A nanobody against the UPF0102 protein GX402_05815

A proline, the first of two in a row, sits in a loop of the UPF0102 protein GX402_05815 from a Bacteroidales bacterium. With a short strand and a lysine-rich helix, this loop forms the site for a nanobody. All structures and binding effects described here are computed, and none is measured.

The target sequence is: MFKNTNKEIGDLGEKIAGKYLISKGYEIVGQNIRWKKYEIDLIIKKDDWLIFVEVKTRKMGAYIPAIESINKNKLQAMSNFADNYIKEIDWNGNIRFDAVIISYSYLTPPIIKHIENLSIE

The starting nanobody is: QVQLQESGGGLVQAGGSLRLSCKASGITVSDYIMTWYRQAPGKERELVALIFRNGSTITVDSVKGRFTISRDNVQNTVYLEMNNLKPEDTAVYYCNALDPDTNEFYWGQGTQVTVSS

Numbering is sequential along each chain rather than by an antibody scheme. The nanobody's CDR2 faces the target helix around K19, while its CDR3 lies over target P109 and I111. Each candidate is compared with the parent sequence, the best design so far. Changed positions belong to the nanobody, and the residues they touch belong to the target.

The first candidate changes R to T at position 53, N to D at position 54 and F to Y at position 105. R53 grazes Y20, S23 and K24, N54 rests on S23, and F105 covers T108 and P109. It ranks higher and becomes the parent sequence. T53 only brushes S23, D54 keeps that contact, and Y105 adds I111. Elsewhere, nanobody L47 reaches L12, D101 forms a salt bridge with K24, and N103 hydrogen-bonds to the I112 backbone. Reduced positive charge may suit the lysine-rich helix, but no change is isolated.

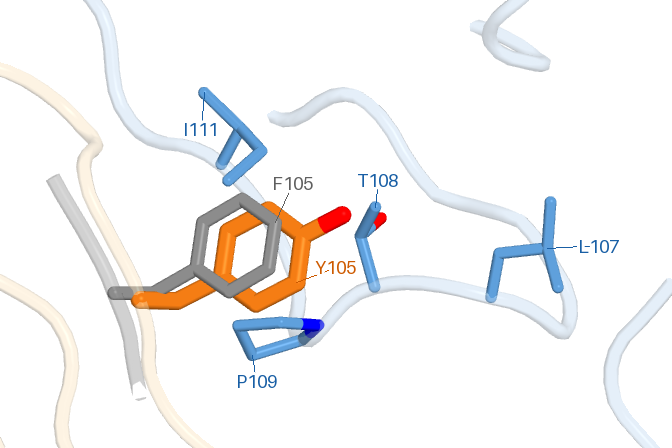
F to Y at position 105 near T108, P109 and I111, with the old side chain gray, the new one orange and target residues blue. These views use one predicted model apiece and draw its polar contacts as dashes; the description keeps to bonds found in a majority of the models.

Next come F to Q at position 52, T to L at position 53 and L to I at position 98. F52 lies against I16, K19 and Y20, T53 brushes S23, and L98 touches P109. Predicted affinity falls sharply, with no reliable pose. Polar glutamine may suit the helix's nonpolar patch poorly, though any of the three could be responsible.

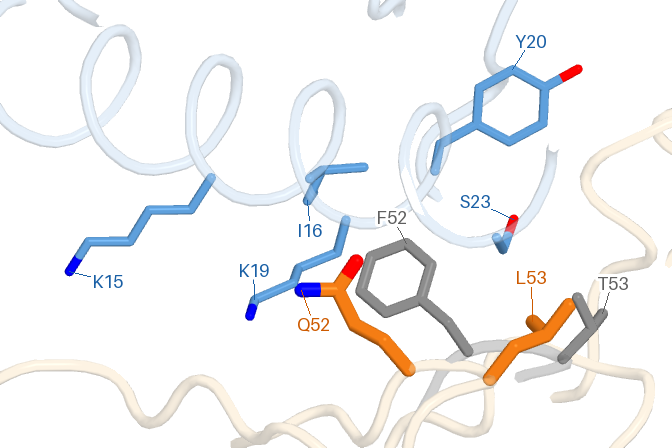
F to Q at position 52 and T to L at position 53, near I16, K19, Y20 and S23.

Changing Y to T at position 105 replaces the ring lying on T108, P109 and I111. This candidate ranks far lower and cannot be placed with confidence. Aromatic rings stack well on proline, and threonine probably cannot cover the same surface.

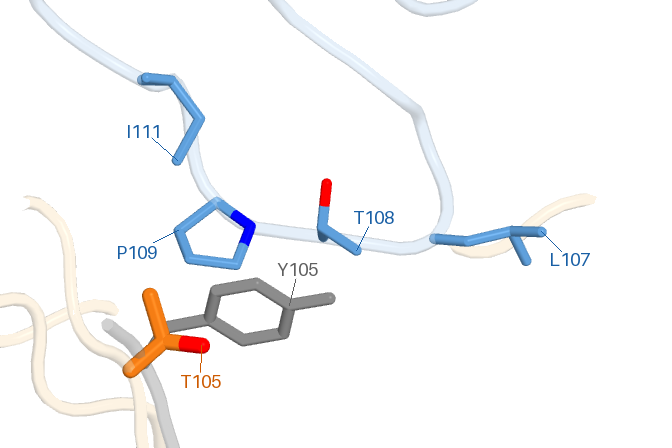
Y to T at position 105, near T108, P109 and I111.

F to L at position 52 alters the contact with I16, K19 and Y20. The candidate ranks worse, and its pose is uncertain. Leucine is also hydrophobic, so the ring's size or flatness seems to matter.

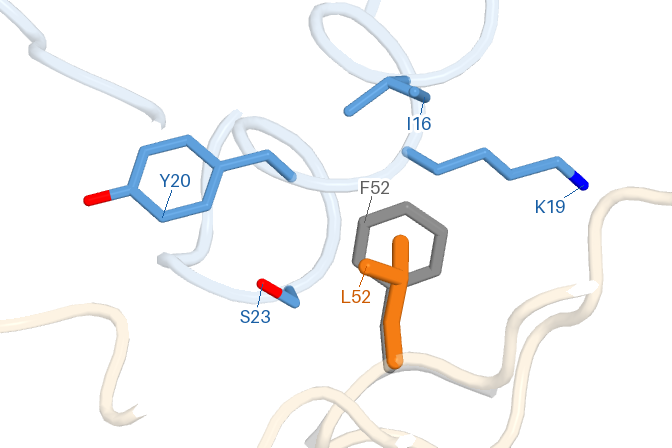
F to L at position 52, near I16, K19 and Y20.

Y to F at position 105 removes the hydroxyl from the ring on T108, P109 and I111. The ranking is about the same, and the parent sequence stays. F105 keeps T108 and P109 but loses I111, and nanobody L47 leaves L12. The hydroxyl appears dispensable, so the first gain probably arose at position 53 or 54.

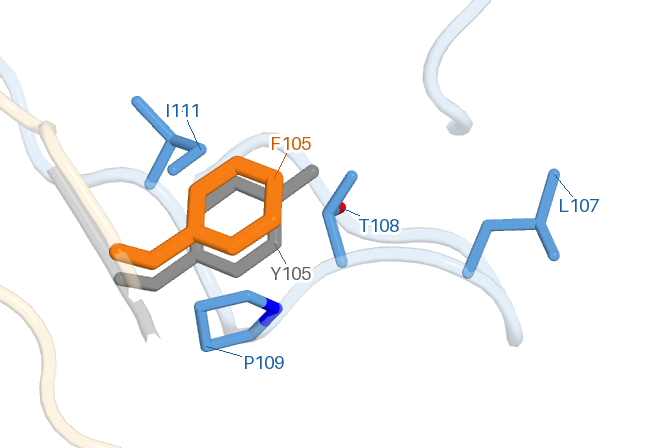
Y to F at position 105, near T108, P109 and I111.

Another candidate combines L to R at position 98, D to T at position 101 and N to D at position 103. L98 touches P109, D101 pairs with K24, and N103 contacts I111 and the I112 backbone. It comes out far behind in the prediction, without a dependable pose. Losing the salt bridge or placing charges on nonpolar surface could each explain this.

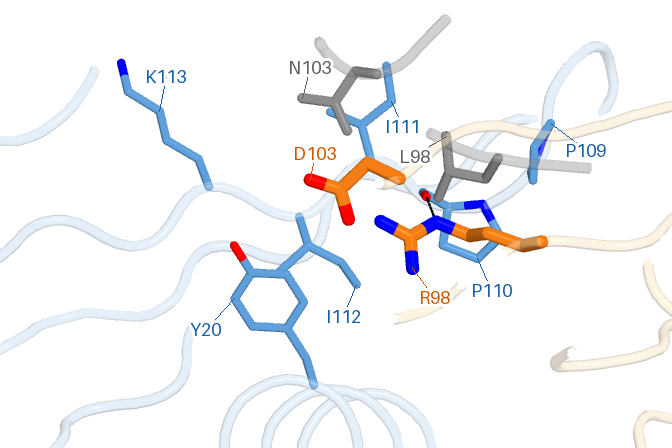
L to R at position 98 and N to D at position 103, near P109, I111 and I112.

S to V at position 56 replaces a small polar residue resting on K19. Predicted affinity falls steeply, and no convincing pose emerges. A branched, nonpolar side chain may fit poorly beside the lysine or strain the CDR2 turn.

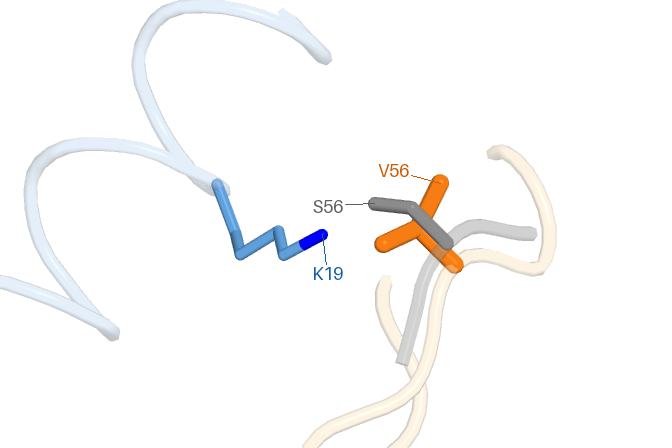
S to V at position 56, near K19.

I to P at position 58 affects a side chain spanning K15, I16 and K19. The candidate ranks far worse, with its placement unresolved. Proline has less reach and no backbone NH, so it probably disturbs both packing and local structure.

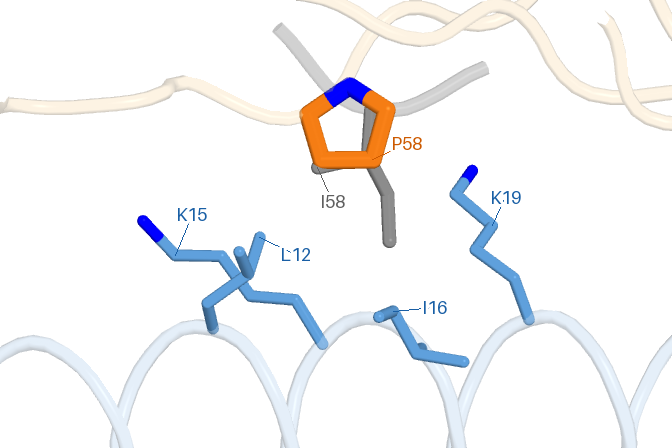
I to P at position 58, near K15, I16 and K19.

D to Y at position 54 enlarges the residue touching S23. This ranks lower. Y54 nevertheless contacts K19, I22 and S23 and hydrogen-bonds to the K19 backbone, while nanobody S56 gains a hydrogen bond to K19. These contacts do not explain the loss, though the negative charge may have been useful near the lysines.

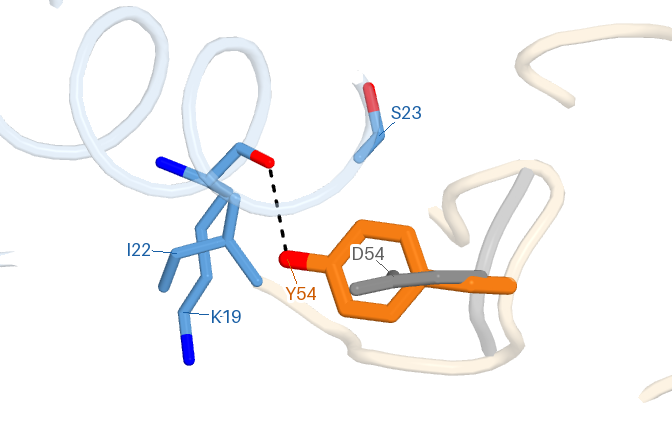
D to Y at position 54, near K19, I22 and S23.

With N to L at position 103, the residue replaced lies on I111 and hydrogen-bonds to the I112 backbone. The ranking is far lower and the pose unreliable. Leucine's side chain cannot form hydrogen bonds, which may matter beside a strand's exposed backbone.

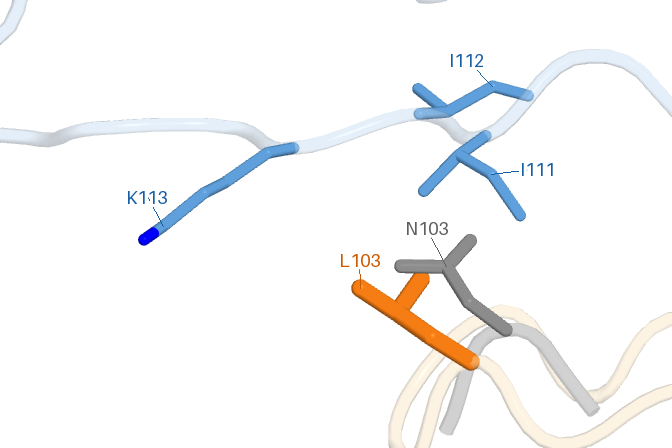
N to L at position 103, near I111 and I112.

Y to L at position 105 puts an aliphatic group in place of the ring on T108, P109 and I111. The candidate comes out well behind in the prediction, a large loss with no trustworthy pose. Hydrophobicity alone seems insufficient here.

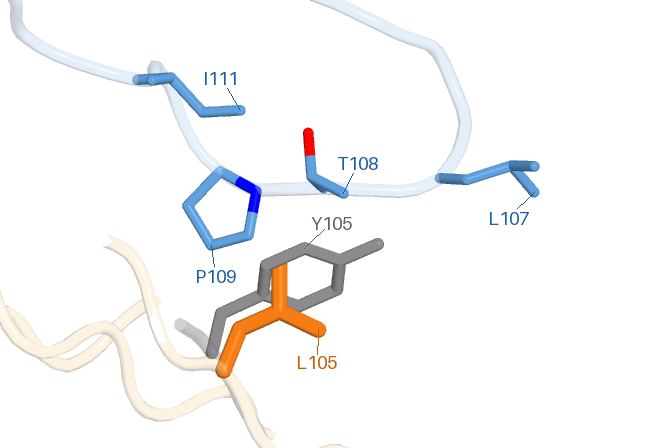
Y to L at position 105, near T108, P109 and I111.

S to N at position 56 again alters the contact with K19. Predicted affinity rises, and this becomes the parent sequence. N56 still rests on K19, so the contacts offer no clear explanation. Unlike valine, asparagine is polar and comfortable in turns, and either property could help.

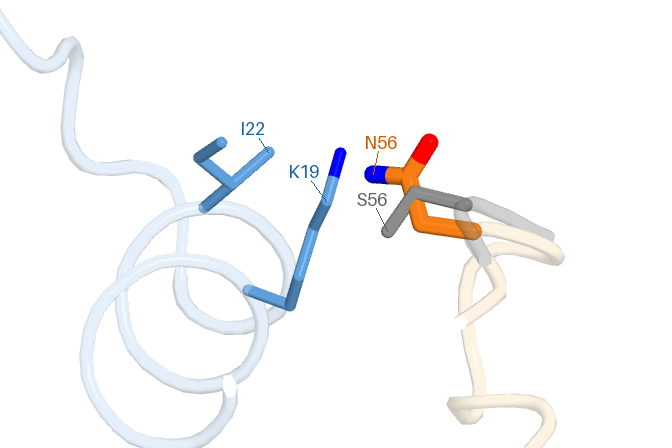
S to N at position 56, near K19 and I22.

The next candidate has F to L at position 52, N to S at position 56 and Y to F at position 105. F52 covers I16, K19 and Y20, N56 touches K19, and Y105 now contacts only T108 and P109. It ranks far worse. L52 retains only K19, S56 hardly reaches it, and F105 keeps both contacts. Nanobody Y37 gains a hydrogen bond to the T108 backbone, and R45 meets Y106. Given the earlier single changes, the weakened helix contacts are the likely cause.

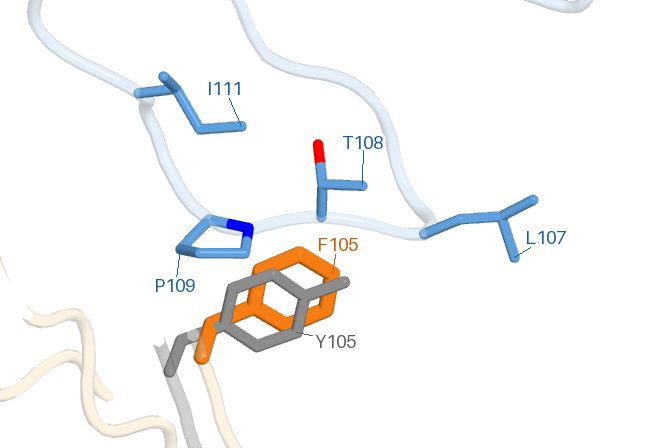
Y to F at position 105, one of this candidate's changes, near T108 and P109.

Y to F at position 105, over T108 and P109, is then made alone. The prediction is essentially level, and Y105 stays. F105 adds I111, while nanobody D61 loses a salt bridge with K15. Again, either ring seems to serve.

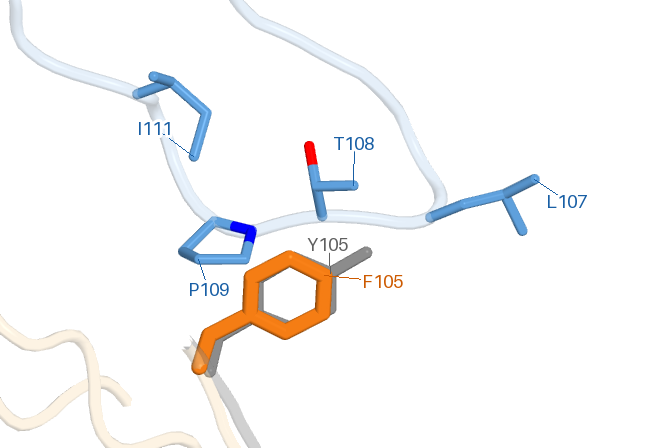
Y to F at position 105, near T108, P109 and I111.

D to H at position 54 is combined with N to V at position 103 and Y to V at position 105. The old residues touch S23, I111, and T108 with P109, respectively. Predicted affinity falls a long way, leaving no credible pose. Each change resembles an earlier unfavorable one, so the blame cannot be assigned.

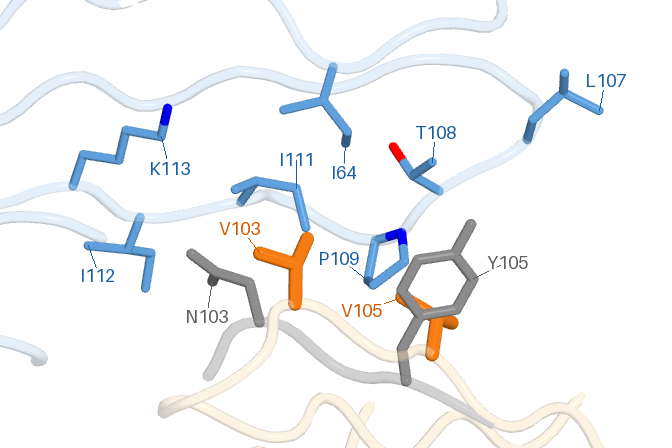
N to V at position 103 and Y to V at position 105, laid onto the parent's pose near T108, P109 and I111.

T to W at position 57 replaces a residue that only grazes K19. The candidate ranks lower. W57 also just grazes K19, so its bulk adds no interface, and the contacts leave the loss unexplained.

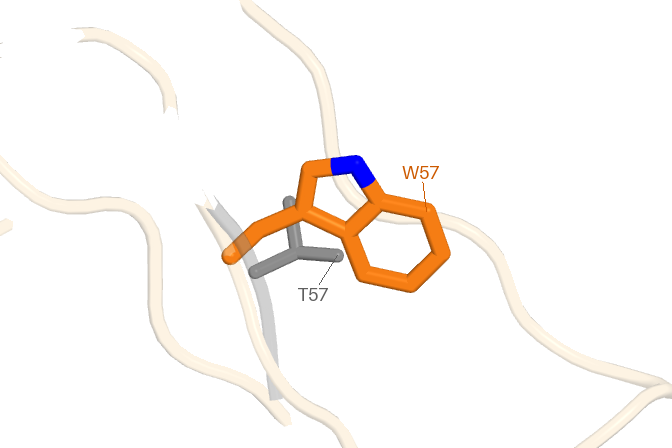
T to W at position 57, with no target residue close enough to draw.

A further candidate carries D to E at position 54, P to L at position 100 and Y to W at position 105. D54 touches S23, P100 brushes Y20, and Y105 covers T108 and P109. It ranks far lower, with no well-defined pose. Removing proline may loosen CDR3, or tryptophan may be too large, but neither is tested alone.

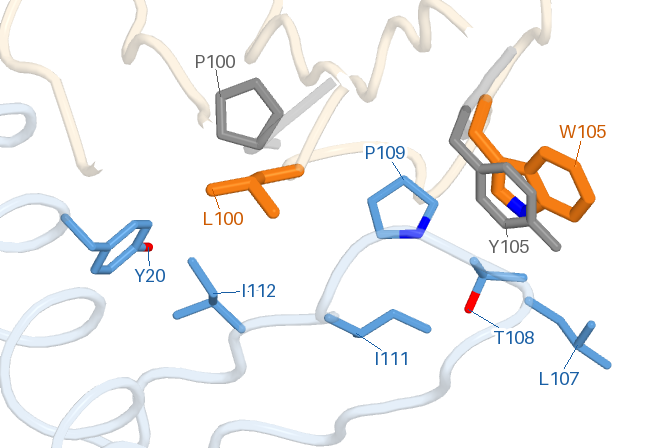
P to L at position 100 and Y to W at position 105, near Y20, T108 and P109.

L to Y at position 98 replaces a side chain that touches only P109. This candidate comes out ahead in the prediction and becomes the parent sequence. Y98 contacts P109, I111 and I112 and hydrogen-bonds to the I112 backbone. Nanobody P100 also reaches I112, while N103 leaves I111. Tyrosine likely suits this spot because its ring covers nonpolar residues while its hydroxyl can meet the strand's backbone.

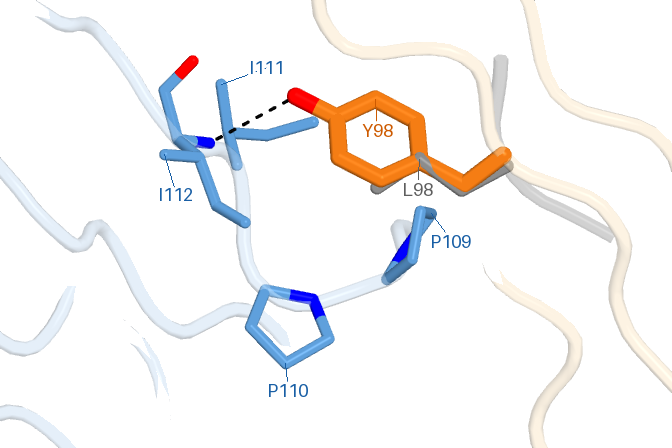
L to Y at position 98, near P109, I111 and I112.

F to M at position 52 puts a flexible chain in place of the ring on I16, K19 and Y20. It ranks worse, so F52 stays. M52 keeps all these contacts, and nanobody L50 gains I16. As with leucine, a flat, rigid ring probably fits this surface more closely.

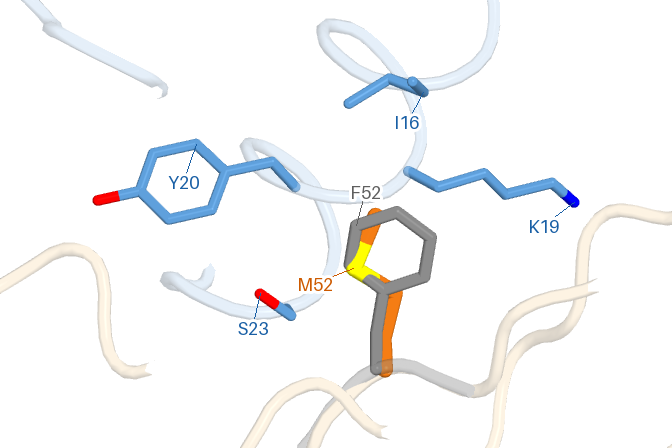
F to M at position 52, near I16, K19 and Y20.

The best design is therefore the candidate that introduced Y98, which also carries T53, D54, N56 and Y105. It ranks far higher than the start, and its interface is predicted with confidence.

Its sequence is: QVQLQESGGGLVQAGGSLRLSCKASGITVSDYIMTWYRQAPGKERELVALIFTDGNTITVDSVKGRFTISRDNVQNTVYLEMNNLKPEDTAVYYCNAYDPDTNEYYWGQGTQVTVSS

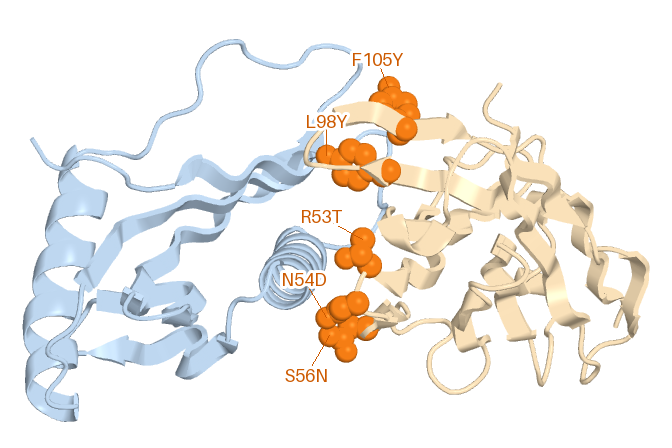
The final complex, with the target pale blue, the nanobody pale orange and side chains that differ from the start as orange spheres.

The predictions favor a binder that brings aromatic rings to both parts of this site. On the target's loop and strand, they favor Y98 across P109, I111 and I112, with its backbone hydrogen bond, and Y or F at position 105 over T108 and P109. On the helix, they favor F52 against I16, K19 and Y20, with I58 alongside. Polar residues border these contacts: D54 by target S23, N56 by K19, and D101 paired with K24, although that salt bridge is never tested alone. The predictions argue against non-aromatic replacements at positions 52 and 105, valine at 56, proline at 58, leucine at 103, and large rings at 54 or 57.